The surface this binder covers has an exposed strand at its centre, with a charged helix on one side and several loops around it. It belongs to a LAGLIDADG homing endonuclease from leotiomyceta, and the sequence here may be one domain of that protein.

Target sequence: MSSTSHPTFSSEPQVIDGQFLDQRKLMRLLKDVYGTSEEGKNNFRVELRLNRYRIYPLARSTSNLTEDQIEDCRAIRRR

The binder is a 71-residue miniprotein that meets this surface with its second and third helices.

Starting sequence: STKEKIIRVMREIEAFALRFGLKDDMFFENMNHYARVLRTGSQAELERALVEARRFKIYLQLQEEEALAEQ

A model of the two together, with the target as the first chain:
Amino acid sequence: MSSTSHPTFSSEPQVIDGQFLDQRKLMRLLKDVYGTSEEGKNNFRVELRLNRYRIYPLARSTSNLTEDQIEDCRAIRRR
Amino acid sequence: STKEKIIRVMREIEAFALRFGLKDDMFFENMNHYARVLRTGSQAELERALVEARRFKIYLQLQEEEALAEQ
Repeated sequence: MSSTSHPTFSSEPQVIDGQFLDQRKLMRLLKDVYGTSEEGKNNFRVELRLNRYRIYPLARSTSNLTEDQIEDCRAIRRR
Repeated sequence: STKEKIIRVMREIEAFALRFGLKDDMFFENMNHYARVLRTGSQAELERALVEARRFKIYLQLQEEEALAEQ
């Protein structure tokens, strides 16, 4: 019996400010970058706490989202 | 009023929480924050909390969409 038989997600999230962020675009980006399992489960976890998204990829992942990728998910900012 | 809008969004979030079975630490952190701002927040804090609550509601709606897609 093992308490760690499921995928192990990173304990250190990438924190992304949610201002103007389009969550549908973010989820699509995350699926493109980190992928999904054969059963359709995401290879990452997402939390939204207050106005910040916290991204927890699988521990084996070594890449975070780039700033350019994140900015592509934002709506046009007001002046 | 901004307070009334926050209360309405919180009720909608709570309805989602019951239906989706959401009872985790993230849910309580967000809801406690909104409640604190309702009690003691300035108008600017209230307006920010309203934006935050609406975003959280959208987050929950998208979570439900993904759960339904698994069926």

All structures and outcomes here are computed, with effects on binding judged from modelled complexes rather than measured. Each candidate makes one or more swaps in the reference, the best design so far, and its swaps carry forward only if it becomes the new reference.

## Candidate 1: N30F and R55M

Together, N30F and R55M are predicted to be strongly deleterious. In the reference, binder Asn30 hydrogen-bonds to the target backbone at Leu48 and Leu50, and binder Arg55 does so at Gly18 and Leu21. Neither replacement side chain can make those bonds, which may explain why no reliable complex emerges.

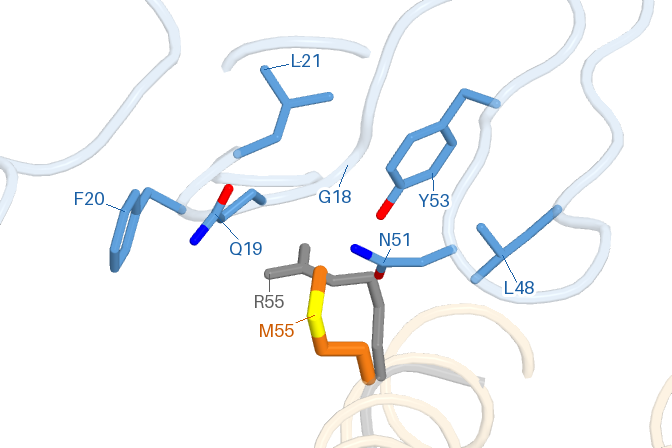
R55M overlaid on the reference pose, with the old side chain gray, the new one orange and target residues, including Gly18, Leu21 and Asn51, blue. Here and below, any dashes link polar atoms that lie close in one sampled model; only those that persist from model to model count as bonds in the text.

## Candidate 2: Y59F

Y59F, in helix 3, is predicted to be beneficial and gives a new reference. The tyrosine rests against target Gln23 and Leu48 and hydrogen-bonds to the backbone of Val46. Phenylalanine gives up the bond but extends its packing to target Val46, Glu47 and Tyr53. Without a hydroxyl to satisfy, the ring probably settles more snugly.

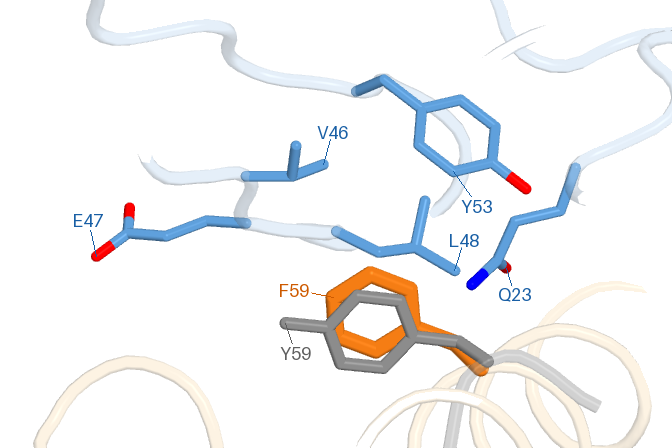
Y59F among target Gln23, Val46, Glu47, Leu48 and Tyr53.

## Candidate 3: E29K and F56I

The prediction for E29K with F56I is strongly deleterious. Binder Glu29 normally forms a salt bridge with target Arg49, while binder Phe56 leans on target Leu48. The candidate cannot be placed with confidence. Charge repulsion from lysine, loss of the aromatic ring, or both could be responsible.

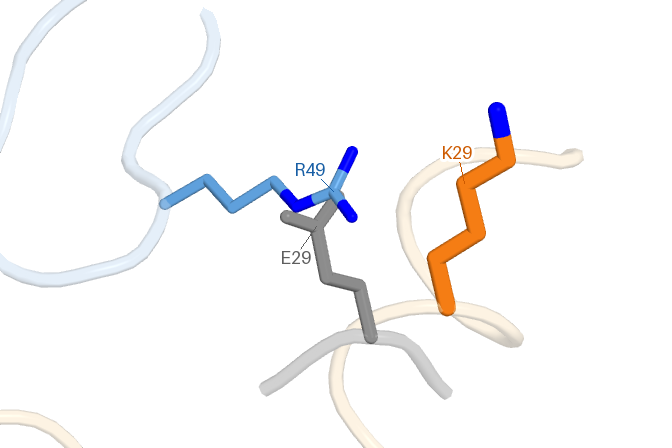
E29K beside target Arg49.

## Candidate 4: E70N

E70N is predicted to be neutral, so the reference stands. At the end of helix 3, both side chains only graze target Gly40.

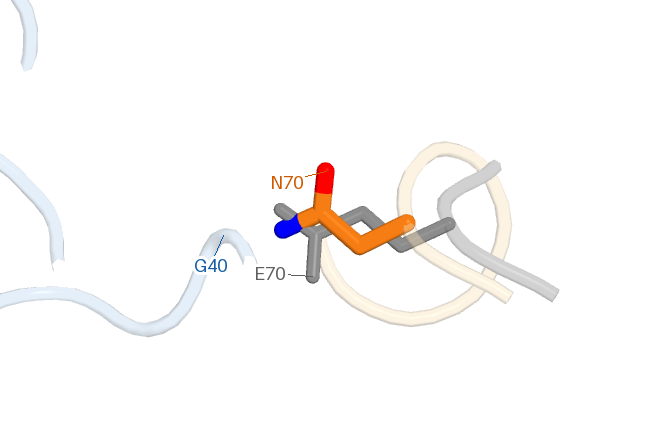
E70N near target Gly40.

## Candidate 5: E29W and R55L

Pairing E29W with R55L is predicted to be strongly deleterious. These hydrophobic side chains can supply neither the salt bridge to target Arg49 nor the hydrogen bonds to target Gly18, Leu21 and Asn51. Either loss might explain why the binding mode becomes uncertain.

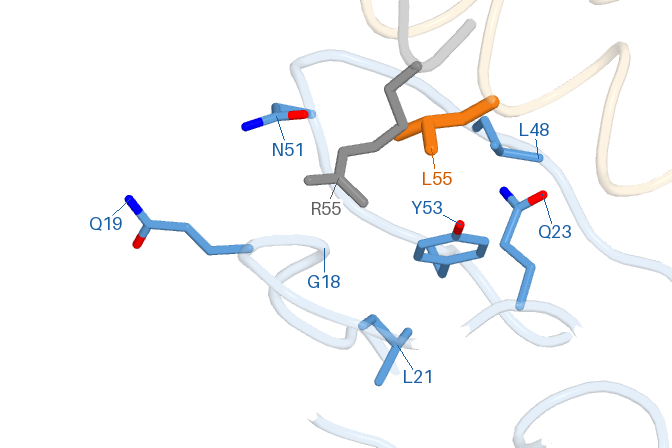
R55L with target Gly18, Leu21, Asn51 and Tyr53.

## Candidate 6: Q63Y

On its own, Q63Y is predicted to be strongly deleterious. Binder Gln63, in helix 3, only brushes target Gln23 and Val46, so lost contacts explain little. The ring may be too bulky here, though there is no trustworthy pose to confirm it.

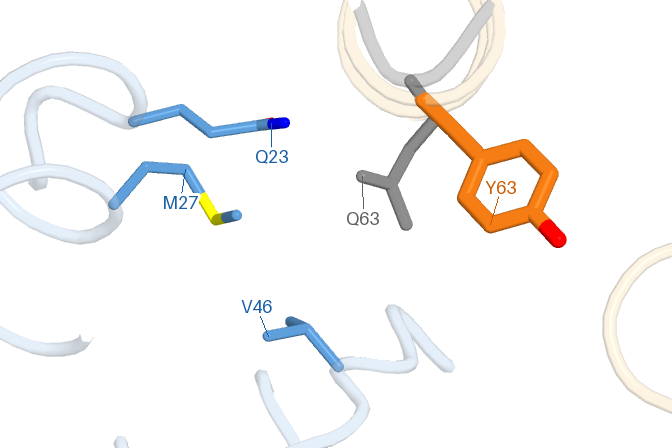
Q63Y overlaid on the reference pose, near target Gln23, Met27 and Val46.

## Candidate 7: I58A and L62Y

I58A plus L62Y is predicted to be beneficial, and both enter the reference. Binder Leu62 lies against Gln23 and Arg24 of the target helix, whereas tyrosine covers Arg24 and Met27. Binder Ala58 lightly touches target Gln23, where isoleucine had no steady contact, and binder Glu29 gains packing against target Leu50. Neither swap can be credited alone.

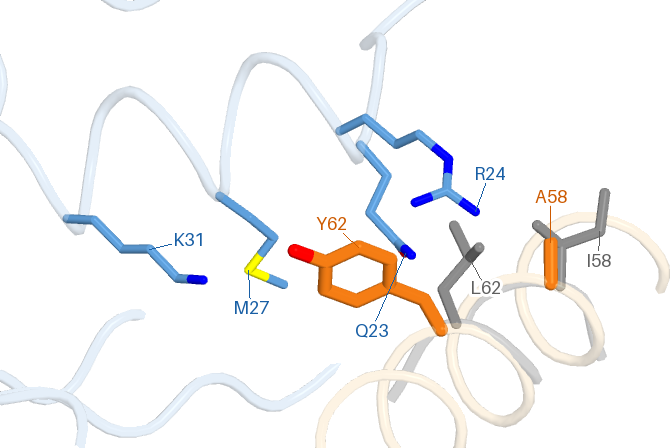
L62Y and I58A beside target Gln23, Arg24, Met27 and Lys31.

## Candidate 8: R55K

R55K comes out neutral in the prediction and is not kept. Lysine retains the hydrogen bonds to target Gly18 and Asn51 and the packing against Tyr53, but loses Leu21 and Leu48. Binder Gln63 gains a bond to the backbone of target Val46. A long, positively charged hydrogen-bond donor seems sufficient here.

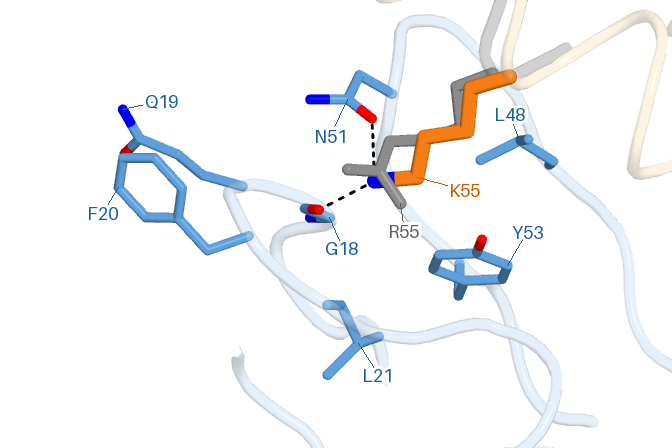
R55K among target Gly18, Leu21, Asn51 and Tyr53.

## Candidate 9: F59S

F59S is predicted to be strongly deleterious. Small, polar serine replaces a ring that spans target Gln23, Val46, Glu47, Leu48 and Tyr53. That probably hollows out the middle of the interface, and no convincing complex is found.

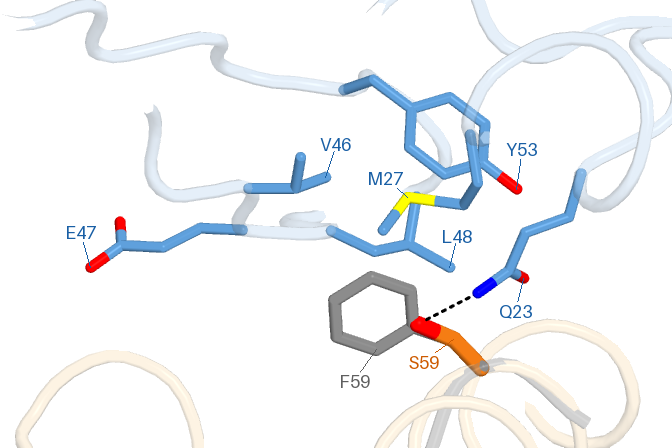
F59S facing target Gln23, Val46, Leu48 and Tyr53.

## Candidate 10: M26W

A strongly deleterious effect is predicted for M26W, in helix 2. Methionine lies along target Glu47, Leu48 and Arg49. Tryptophan keeps the two charged neighbours but loses Leu48, suggesting that a flexible chain follows this strand better than a broad, rigid ring.

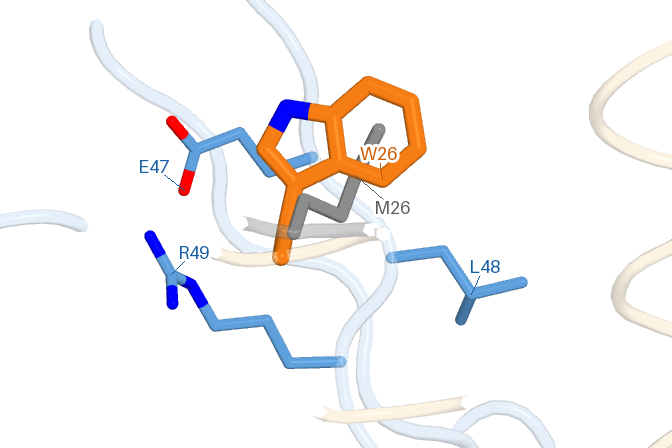
M26W against target Glu47, Leu48 and Arg49.

## Candidate 11: Q63W

Q63W is predicted to be strongly deleterious. Glutamine hardly reaches target Val46, while tryptophan presses against Met27, Phe44 and Val46. However, binder Glu65 loses its salt bridge to target Arg24. As with tyrosine, making room for a ring here may disturb the wider fit.

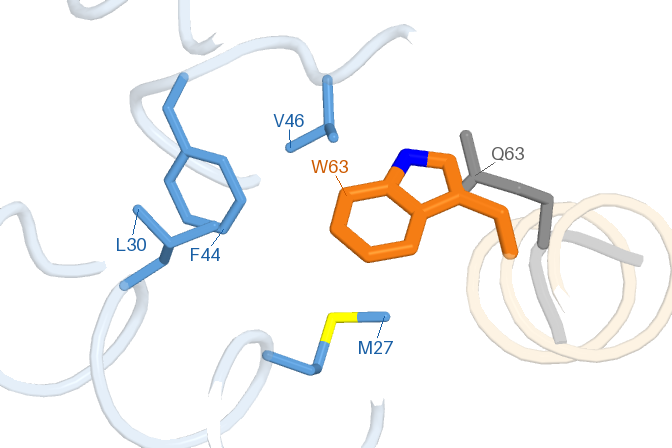
Q63W with target Met27, Leu30, Phe44 and Val46.

## Candidate 12: F56M

The prediction for F56M is deleterious. Both side chains contact target Leu48. Elsewhere, packing against target Leu50 passes from binder Glu29 to Glu52, and binder Arg55 gains a hydrogen bond to target Tyr53. These shifts do not clearly explain the result.

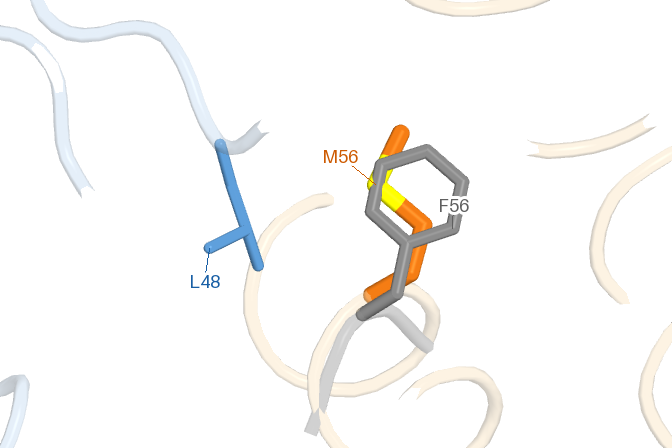
F56M beside target Leu48.

## Candidate 13: N30Y

N30Y is predicted to be strongly deleterious. Asparagine's short amide bonds to the target backbone at Leu48 and Leu50, a geometry tyrosine is unlikely to match. The binder's placement becomes unreliable, this time with no second swap to share the blame.

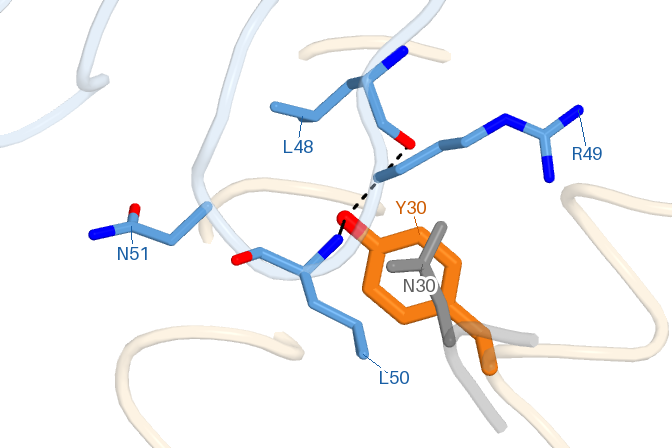
N30Y alongside target Leu48, Arg49, Leu50 and Asn51.

## Candidate 14: E70F

E70F is predicted to be neutral, leaving the reference unchanged. In this reference, binder Glu70 forms a salt bridge with target Lys41, while phenylalanine finds no lasting partner. A bridge this close to the binder's end appears to be worth little.

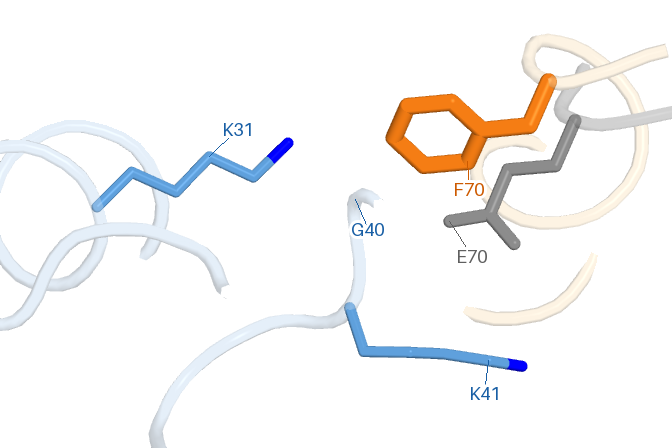
E70F near target Lys31, Gly40 and Lys41.

## Candidate 15: E29Y, E52V and Q63Y

Combined, E29Y, E52V and Q63Y are predicted to be strongly deleterious. Binder Tyr29 keeps the packing against target Arg49 and Leu50 but forfeits the salt bridge. Binder position 52 shifts from target Asn51 to Leu50, and binder Tyr63 only skims target Val46. Q63Y fared badly alone in an earlier reference, so the cost of the other swaps is unclear.

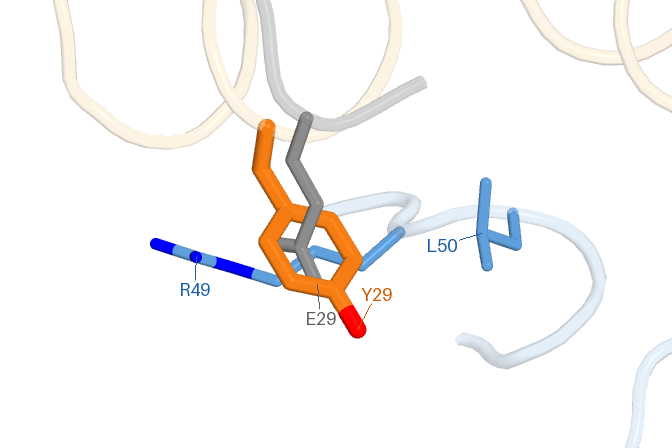
E29Y against target Arg49 and Leu50.

## Candidate 16: R55T, F59I and E66N

The trio R55T, F59I and E66N is predicted to be strongly deleterious. Threonine is probably too short to reach the target backbone at Gly18 and Leu21, isoleucine lacks the central ring, and asparagine cannot form binder Glu66's salt bridge to target Lys31. No dependable pose results, and the effects cannot be separated.

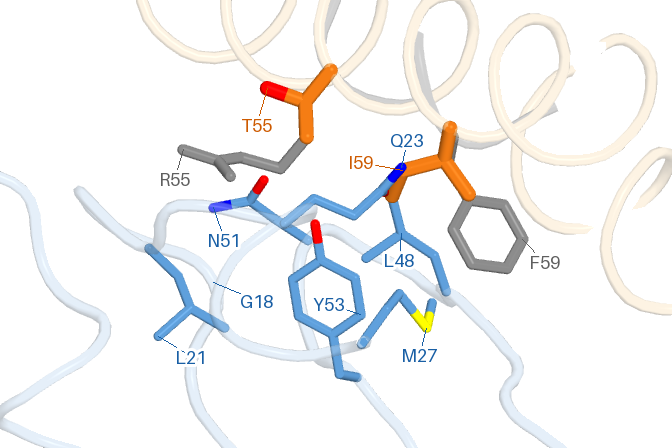
R55T and F59I overlaid on the reference pose, with target Gly18, Leu21, Gln23 and Leu48.

## Candidate 17: Y62L, E64V and E70Q

Y62L, E64V and E70Q are together predicted to be beneficial, and this becomes the reference. The restored binder Leu62 trades target Met27 for Gln23 and keeps Arg24, while binder Glu66 picks up Met27. Binder Gln70 gives up the bridge to target Lys41 and only brushes that loop. Binder position 64 has no steady contact before or after. The contacts do not single out a cause.

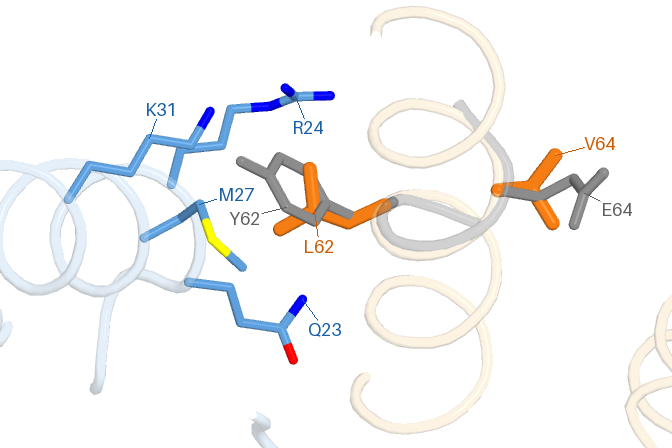
Y62L and E64V with target Gln23, Arg24, Met27 and Lys31.

## Candidate 18: F59L, E66V and Q70H

For F59L, E66V and Q70H, the predicted effect is strongly deleterious. Binder Leu59 gains a backbone hydrogen bond to target Gln23 but loses Val46, Glu47 and Tyr53. Binder Val66 loses target Met27 and the Lys31 salt bridge, while binder His70 settles against target Gly40. Binder Arg55 and Phe56 also come away from target Leu48, suggesting a generally looser centre.

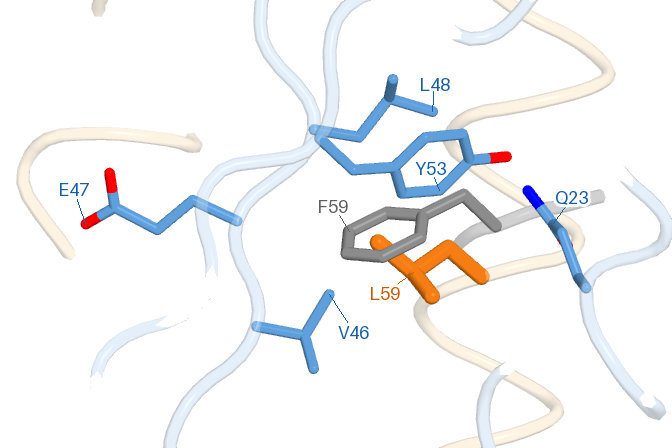
F59L among target Gln23, Val46, Glu47, Leu48 and Tyr53.

## Candidate 19: L18E and R19K

L18E with R19K is predicted to be neutral, and neither is kept. Both positions lie in helix 1 and make no consistent contact with the target before or after.

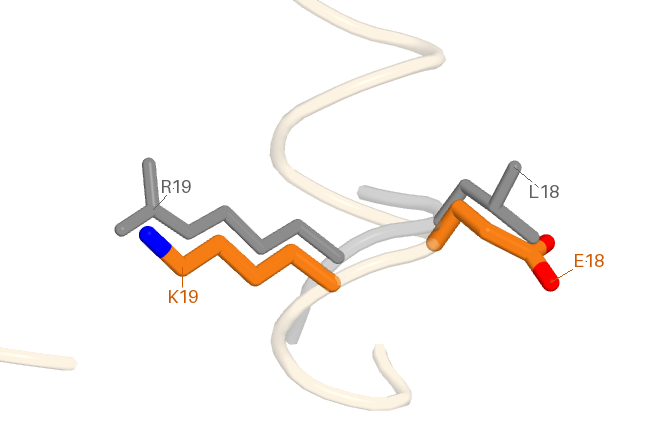
L18E and R19K, with no target residue close enough to draw.

## What this target wants

The best design is candidate 17, which carries I58A, Y59F, E64V and E70Q. It is predicted to be far better than the start, with a confidently modelled interface.

Final sequence: STKEKIIRVMREIEAFALRFGLKDDMFFENMNHYARVLRTGSQAELERALVEARRFKAFLQLQVEEALAQQ

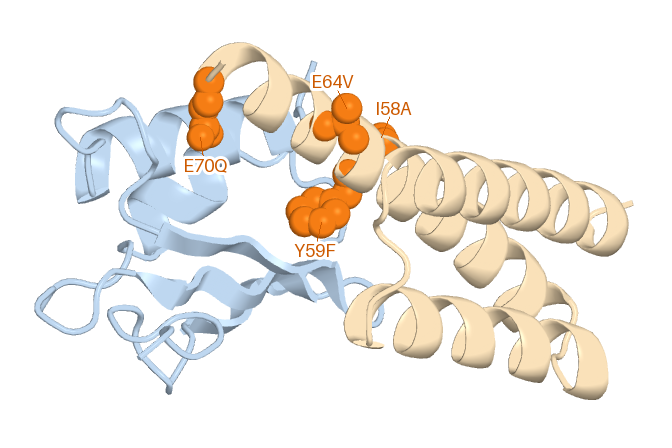
The final complex, with the target pale blue, the binder pale orange and side chains that differ from the start as orange spheres.

The predictions favor a hydrophobic centre around target Leu48, built from phenylalanines at binder positions 56 and 59 and a flexible methionine at 26. Beside it, they favor side chains that bond to the target backbone: a compact asparagine at binder position 30, and arginine or lysine at 55.

Around the rim, the best design keeps acids opposite the target's basic residues. Binder Asp25 and Glu29 meet target Arg49, binder Glu65 meets target Arg24, and binder Glu66 meets target Lys31, although none of these acids is swapped in isolation.

The predictions disfavor bulky aromatics at binder positions 26, 30 and 63, and losing the ring at 56 or 59. Every candidate that removes the charge at 29, 55 or 66 also fares badly, always alongside other swaps. Binder positions 18, 19 and 70 appear tolerant of change.